# Nanobody design against an Ascaridoidea SH3 domain-containing protein

Target, an SH3 domain-containing protein from Ascaridoidea: MTQVRAVYEFEAQPNSGELSISVDEVLTVLREGIEGGWLEGRNSRGQLGLFPESYVVKIDPTAAAPVCVFSFFLFDQKLLLK

Starting nanobody (numbered sequentially, not by an antibody scheme): QVQLVESGGGLVQAGGSLRLSCAASGFTSDTYMIHWYRQAPGKEREWVAAILGSGGYTHYADSVKGRFTISRDNAKNTVYLQMNSLKPEDTAVYYCNVKEPFPTGRTYNYWGQGTQVTVSS

Here is the predicted structure of the unmutated complex.
């Protein structure tokens, strides 16, 4: 799954199909081919919507991964390879 | 510099149809989203529908889904709201809104003057 980090704040209108994002928030990209410089994704609270592509940067999965020997994160079972 | 002009409002009987237009001009980018909102007297402004400036994505409030269709006319830089099966609770002033985010992190919001829709029972 493609993940992005917000570098700018974007405030969505409520219930509009837009998604609020906060600086440094990590989002999961769900659809990229929407056109017009927008991404569809899920924020850290599980909400779905569109946000500006130019307000985020892609996270390189290989650069963001911790050492696979073990993990202190409870988020991903593969990182917890116990 | 961005100009939004709504038209097409009026009085219609319940069950009838109207088509609203939003003529939009003056954008400096192609990254924008156009919304329709509505506001009934004494109520907060309510989001109705959205379309990307490119025309590829549409989204609707649950209260209008299946009855309203948002679309755009490539030839006129015009966004439409086709409203079918109108109900008295659809009575409101309808506003066109454009949200234009820039790569600098600044987002601009533009509003039209509104057009009155009145649905009689």
């Amino acid at each position: 799954m493609t993940q992005v980090r917000a570098v700018y704040e974007f405030e969505a209108q409520p219930n509009s199909g837009e998604l609020s994002i906060s600086v440094d928030e990590v989002l999961t990209v769900l659809r990229e081919g929407i056109e017009g410089g927008w991404l569809e994704g899920r924020n850290s609270r599980g909400q779905l919507g569109l946000f500006p592509e130019s307000y985020v940067v892609k996270i390189d999965p290989t650069a963001a991964a911790p050492v696979c020997v073990f993990s202190f994160f409870l988020f991903d079972q593969k990182l917890l390879l116990k | 510099q961005v100009q939004l002009v709504e038209s097409g409002g009026g009085l219609v009987q319940a069950g009838g149809s109207l088509r609203l237009s939003c003529a939009a001009s003056g954008f400096t980018s192609d990254t924008y989203m156009i919304h329709w909102y509505r506001q009934a007297p004494g109520k907060e402004r309510e989001w109705v529908a959205a379309i990307l400036g490119s025309g590829g994505y549409t989204h609707y409030a649950d209260s209008v889904k299946g009855r309203f269709t948002i679309s755009r006319d490539n030839a006129k830089n015009t966004v439409y709201l086709q409203m079918n099966s109108l109900k008295p609770e659809d009575t409101a002033v309808y506003y066109c809104n454009v949200k234009e985010p820039f790569p600098t992190g600044r987002t601009y919001n533009y509003w039209g003057q509104g057009t009155q829709v009145t649905v009689s029972s």

All structures and effects on binding described here are computed, not measured.

## Design 1: P101A and T104G

Both mutations lie in the nanobody's CDR3, where P101 rests against target W38, P52 and Y55, and T104 only grazes target Y8. Together they are expected to enhance affinity, and this design becomes the parent sequence.

A101 keeps the contact with P52, G104 still grazes Y8, and nanobody T107 now packs against target F10 and Y55. Some contacts go, including the backbone hydrogen bond from nanobody G105 to Y55. Smaller, more flexible residues may let the loop settle differently, but neither mutation can be credited alone.

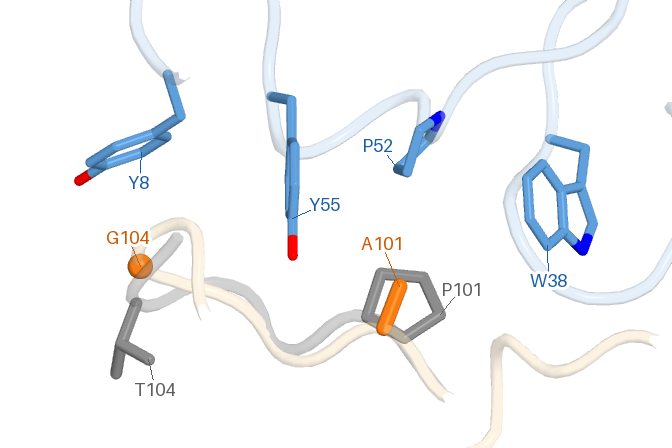
P101A and T104G near target Y8, W38, P52 and Y55, with old side chains in gray, new ones in orange and target residues in blue. The close-ups each come from a single predicted structure, whose polar contacts are dashed; the text goes by what most predictions agree on, which may be fewer bonds.

## Design 2: M33R

M33, in CDR1, lies against target E18, W38 and L50. Arginine here is expected to enhance affinity, so M33R joins the parent sequence.

R33 gives up L50 but still packs against E18 and W38. It adds a salt bridge to E18 and hydrogen bonds to the side chain and backbone of target S16. Arginine probably suits this spot because its long stem can lie along the tryptophan while its charged tip pairs with the glutamate.

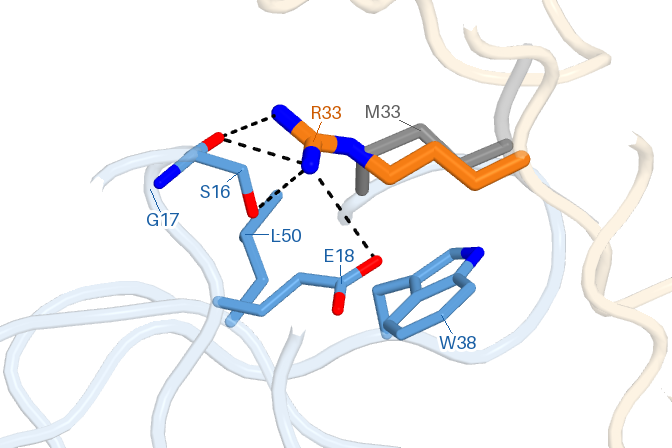
M33R with target S16, G17, E18, W38 and L50.

## Design 3: H59L and R106F

H59 in CDR2 sits against target S16 and G17, while R106 in CDR3 hydrogen-bonds through its backbone to target Y55. The pair is expected to reduce affinity sharply and is not kept.

F106 retains the backbone bond, but L59 makes only glancing contact with target S16 and L50. The hydrogen bonds from nanobody R33 to the S16 side chain and from nanobody H35 to target E18 disappear. This points toward position 59, although the two mutations are not separated.

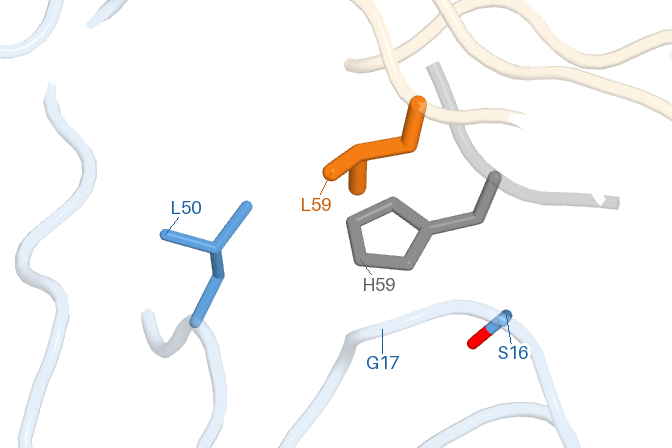
H59L with target S16, G17 and L50.

## Design 4: P103R

P103, in CDR3, packs against target S54. With arginine in its place, affinity is expected to stay about the same, and the parent sequence is retained.

R103 only brushes the serine, which suggests that the proline's contact contributes little.

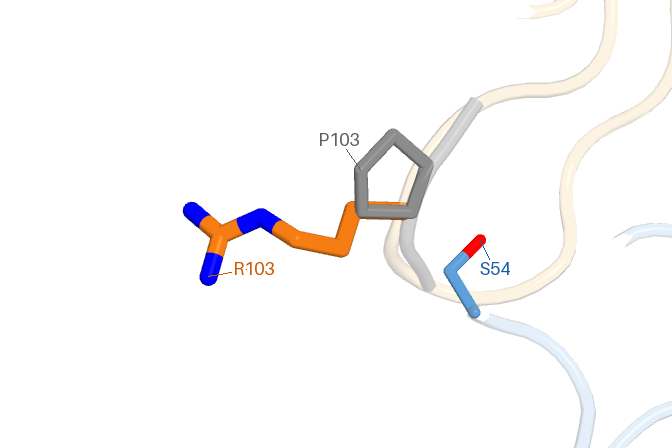
P103R beside target S54.

## Design 5: S54Y

The nanobody's own S54, in CDR2, lies against target E35. A tyrosine here is expected to reduce affinity and is not adopted.

Despite its size, Y54 makes almost no contact with E35. A small residue may simply fit more closely against this target loop than a ring can.

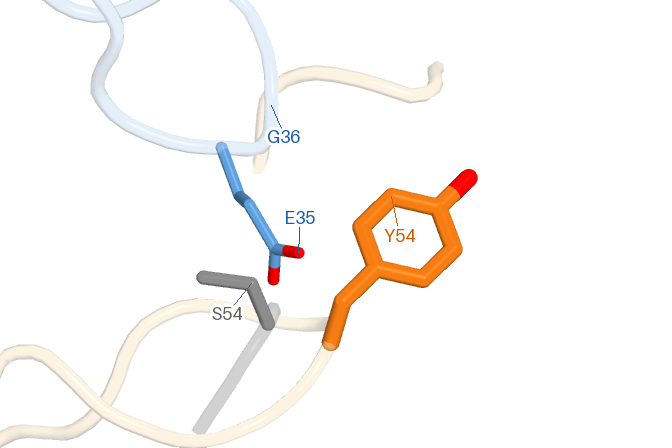
Nanobody S54Y near target E35 and G36.

## Design 6: R106I and T107N

These CDR3 neighbors both hydrogen-bond to target Y55, R106 through its backbone. Changing them together is expected to reduce affinity, so neither is carried forward.

Both bonds survive, and N107 also packs against Y55. The losses fall on nanobody K99, which gives up its packing against target F10, its hydrogen bond to the E11 backbone and its salt bridge with E18. Displacing this lysine is a plausible cause, though it is unclear which mutation does so.

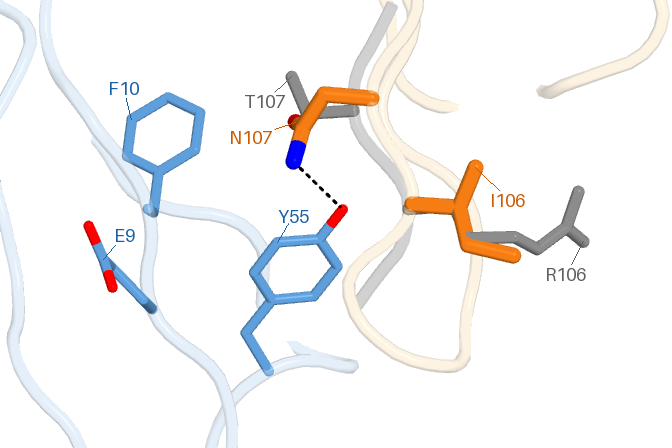
R106I and T107N with target E9, F10 and Y55.

## Design 7: R33Q

R33 in CDR1 forms a salt bridge with target E18, hydrogen-bonds to S16 and packs against W38. Glutamine is expected to reduce affinity greatly, and the parent sequence keeps its arginine.

Q33 holds on to W38 alone, and nanobody H35 also loses its hydrogen bond to E18. Shorter and uncharged, glutamine apparently cannot sustain the polar network around that glutamate.

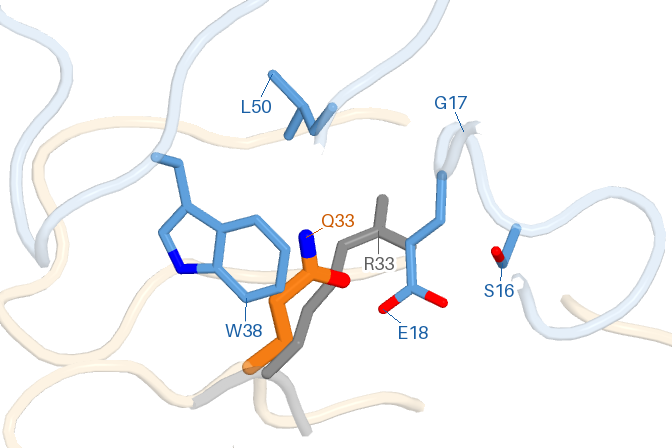
R33Q with target S16, G17, E18, W38 and L50.

## Design 8: R106E

This mutation reverses the charge of CDR3 residue R106, whose backbone hydrogen-bonds to target Y55. Little change in affinity is expected, and the parent sequence stands.

E106 makes the same bond. Because that contact uses the main chain, the side chain's charge seems to matter little.

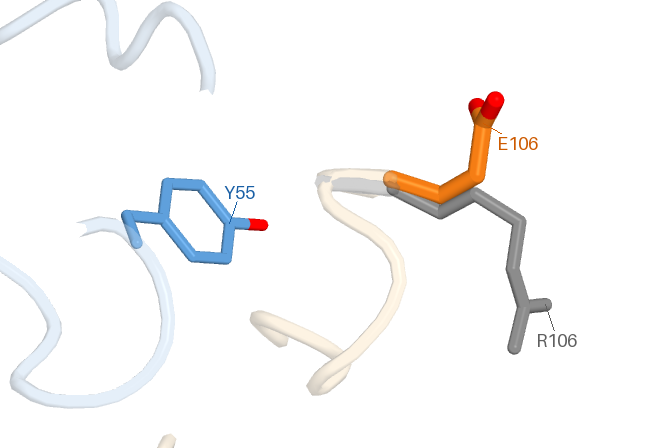
R106E beside target Y55.

## Design 9: Y57D

Y57, in CDR2, hydrogen-bonds to target R31 and packs against R31, I34 and L50. Aspartate is expected to reduce affinity here, so the tyrosine stays.

D57 forms a salt bridge with R31 but loses all of the ring's packing. An exposed charge pair probably cannot make up for uncovering the hydrophobic I34 and L50.

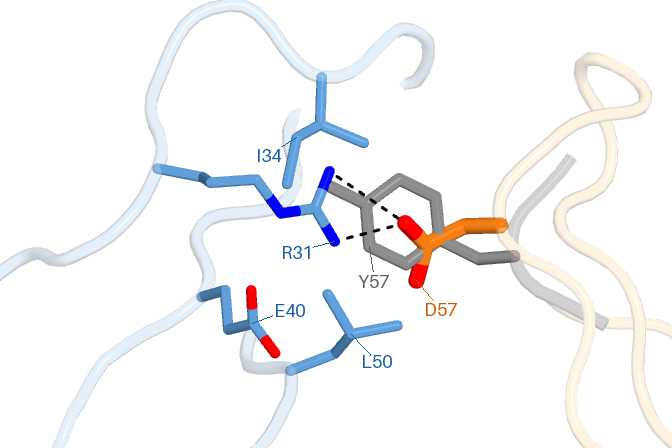
Y57D with target R31, I34, E40 and L50.

## Design 10: D30E

D30 in CDR1 makes only marginal contact with target G36. Lengthening it to glutamate is expected to leave affinity essentially unchanged, and the mutation is not kept.

E30 is just as peripheral, so the extra methylene appears to find nothing useful to reach.

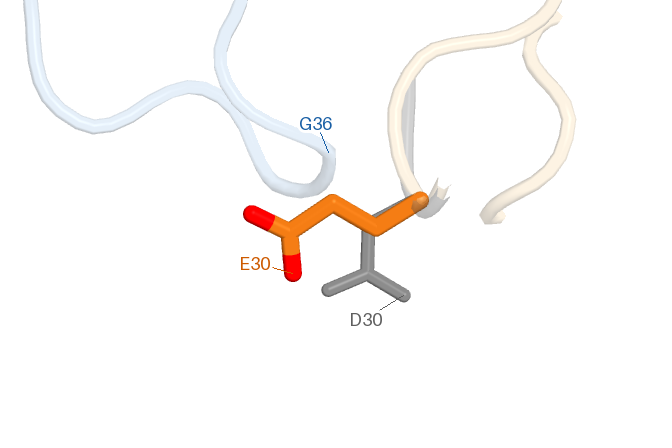
D30E near target G36.

## Design 11: H59Y

Tyrosine replaces the CDR2 histidine that lies against target S16 and G17. A large reduction in affinity is expected, and H59 remains in the parent sequence.

Y59 leaves those residues and packs against target L50, which nanobody Y57 no longer contacts. As in design 3, nanobody H35 loses its bond to target E18, and framework W47 loses contact with target Q13. Histidine's compact, polar ring may seat the S16 loop in a way that neither tyrosine nor leucine reproduces.

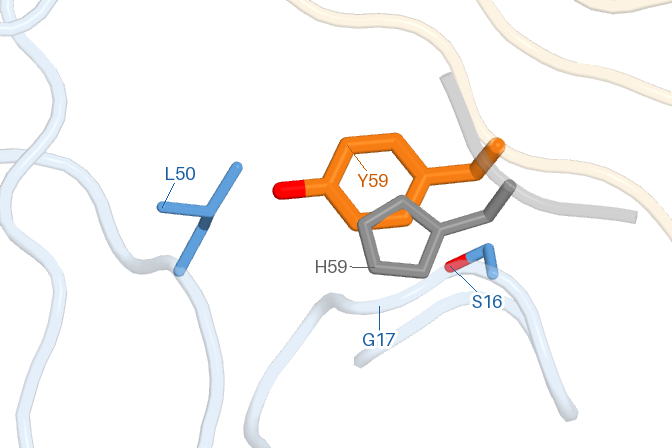
H59Y with target S16, G17 and L50.

## Design 12: R33P and F102L

R33 in CDR1 engages target S16, E18 and W38, and the backbone of F102 in CDR3 hydrogen-bonds to target Y55. This combination is expected to reduce affinity severely and is discarded.

The complex cannot be modelled with confidence, so its contacts are unknown. Proline cannot form arginine's salt bridge and also constrains the backbone, making R33P a likely contributor, but F102L may share in the loss.

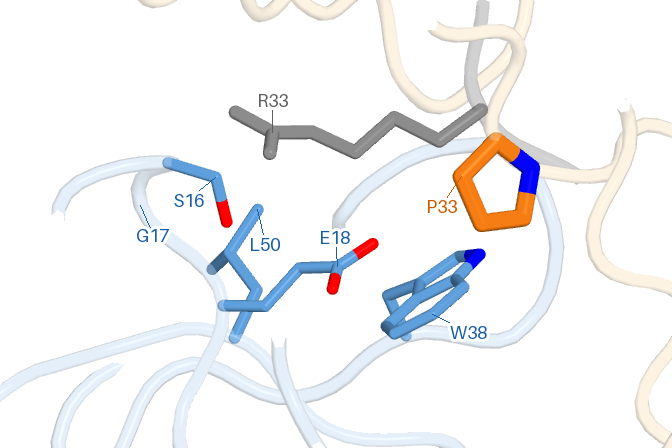
R33P with target S16, G17, E18, W38 and L50.

## Design 13: L52R

L52, in CDR2, packs against target W38 and L50. Placing arginine there is expected to reduce affinity by a wide margin, and the parent sequence is unchanged.

No reliable binding mode emerges. Leucine matches this hydrophobic patch, whereas arginine would probably bring in a bulky charge with no close partner.

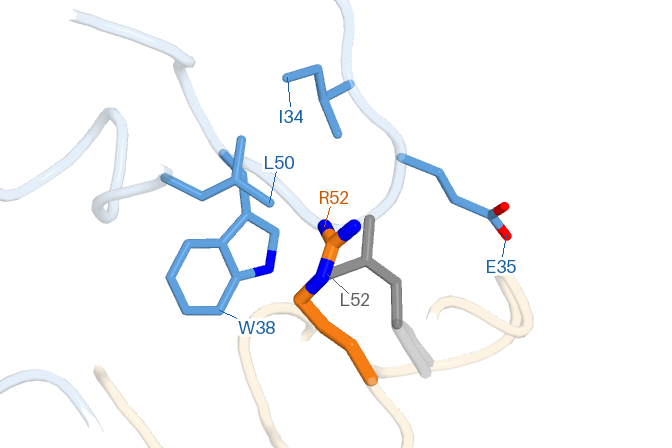
L52R with target I34, E35, W38 and L50.

## Design 14: T31N

T31 in CDR1 hydrogen-bonds to the backbone of target G36 and rests against W38. Affinity is expected to be greatly reduced with asparagine, which is not carried forward.

N31 makes a backbone-to-backbone hydrogen bond with G36, packs against target G37 and hydrogen-bonds to target S54, but no longer touches W38. Threonine's small, branched side chain may be well suited to bonding with the loop while packing against the tryptophan. The contacts alone do not explain so large a drop.

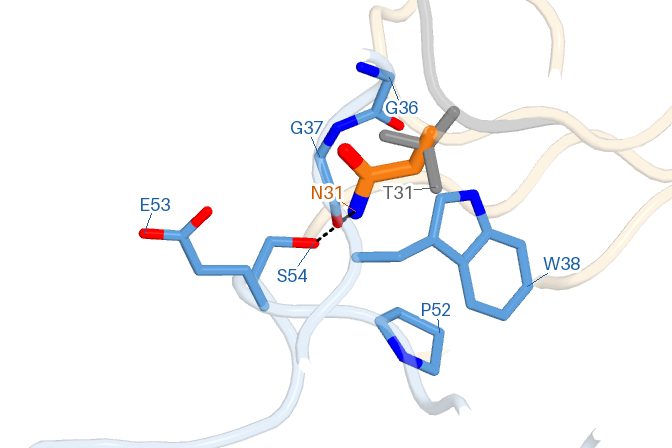
T31N with target G36, G37, W38, P52, E53 and S54.

## Design 15: T31F

The same threonine, set against target G36 and W38, now becomes phenylalanine. This too is expected to reduce affinity steeply, and T31 stays.

The predicted placement is too uncertain to interpret. Phenylalanine lacks the hydroxyl and may be too large for the space. Along with T31N, this suggests a site that is selective about shape as well as polarity.

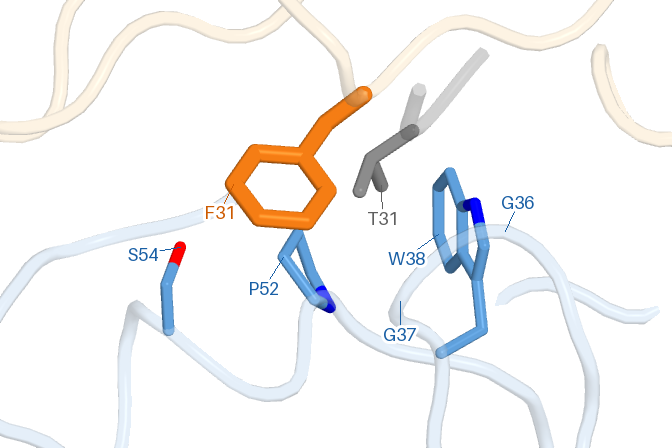
T31F with target G36, G37, W38, P52 and S54.

## Design 16: Y32L

Y32, in CDR1, has only a faint contact with target W38. Leucine is expected to enhance affinity, and this design becomes the new parent sequence.

L32 is equally marginal, and the hydrogen bonds from nanobody R33 to the target S16 side chain and from nanobody F102 to target Y55 are lost. The contacts do not account for the gain. One possibility is an indirect effect on how CDR1 presents the neighboring T31 and R33.

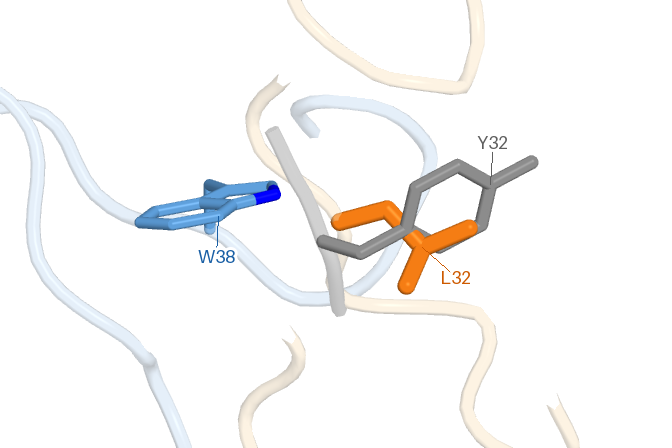
Y32L near target W38, with the old nanobody overlaid on the new pose.

## Design 17: P103R

P103R returns, now in the parent sequence containing L32, where the CDR3 proline still packs against target S54. Again no appreciable change in affinity is expected, and the proline is retained.

This time R103 also packs against the serine. The position seems to accept either residue, whether or not that contact is close.

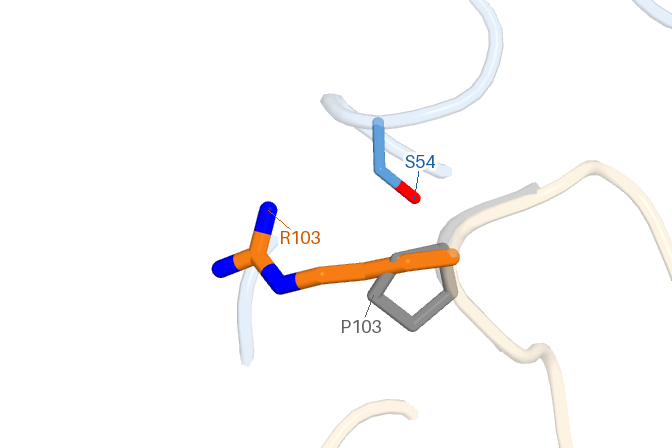
P103R next to target S54.

## Design 18: R33Q

In the current parent sequence, R33 of CDR1 keeps its salt bridge with target E18, its bond to the S16 backbone and its packing against W38. Glutamine is once more expected to reduce affinity drastically and is not adopted.

Here the complex has no dependable predicted arrangement. With methionine, and glutamine in both backgrounds, faring worse than arginine, a long, positive side chain that reaches E18 looks important.

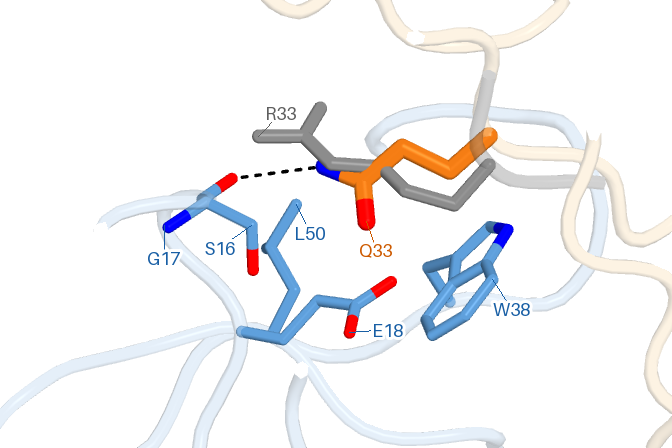
R33Q among target S16, G17, E18, W38 and L50.

## Design 19: R106E

The CDR3 charge reversal is repeated alongside L32, with R106 still bonded through its backbone to target Y55. Affinity is expected to hold roughly steady, so the parent sequence stays as it is.

E106 preserves the bond. Nanobody K99 gains packing against target E18, while P103 loses contact with target S54. As in design 8, the main chain appears to do the work at this position.

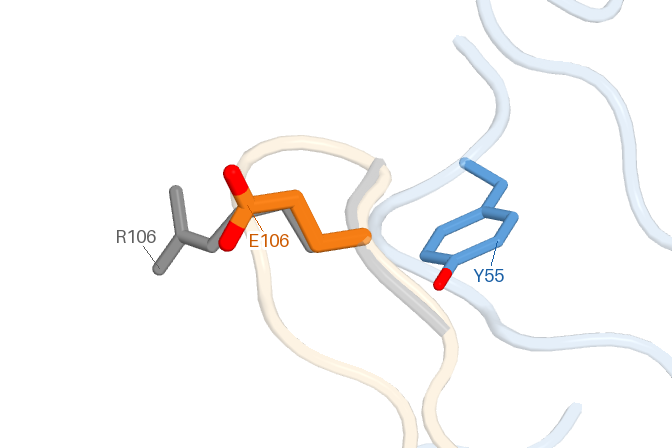
R106E next to target Y55.

## Final sequence

The best overall is design 16, which carries Y32L, M33R, P101A and T104G: QVQLVESGGGLVQAGGSLRLSCAASGFTSDTLRIHWYRQAPGKEREWVAAILGSGGYTHYADSVKGRFTISRDNAKNTVYLQMNSLKPEDTAVYYCNVKEAFPGGRTYNYWGQGTQVTVSS

Its interface is modelled with confidence, and it is expected to have much higher affinity than the starting nanobody.

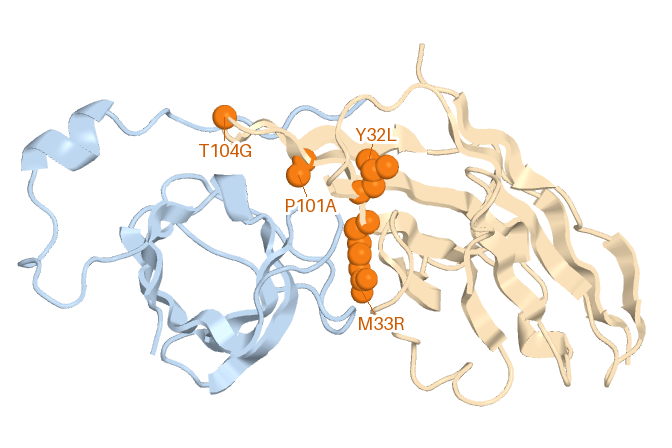
The final complex, with the target in pale blue, the nanobody in pale orange and side chains that differ from the start as orange spheres.

## What the predictions favor against this target

The predictions favor positive charge and hydrogen bonding around target E18. Nanobody R33 and K99 form salt bridges to it, and H35 adds a hydrogen bond. Beside them, histidine at nanobody position 59 fits target S16 and G17, while framework Y37 and W47 contact target Q13. Avoid removing the arginine or replacing H59 with tyrosine, and be wary of combinations that displace H35 or K99.

The surface formed by target I34, W38 and L50 favors hydrophobic cover from nanobody L52 and Y57. Charged replacements fare worse at both positions, even the one that gains a salt bridge. Near the target's E35 and G36, small hydroxyl-bearing residues are preferred: threonine at nanobody position 31 and serine at 54. Avoid aromatic rings at either, and asparagine at 31.

In CDR3, A101 packs against target P52 and Y55, while T107 and the backbone of residue 106 hydrogen-bond to Y55. A101 and G104 are favored as a pair, and leucine is preferred to tyrosine at CDR1 position 32 for reasons the contacts leave open. Nanobody positions 30, 103 and 106 tolerate the single mutations tried, with no predicted gain.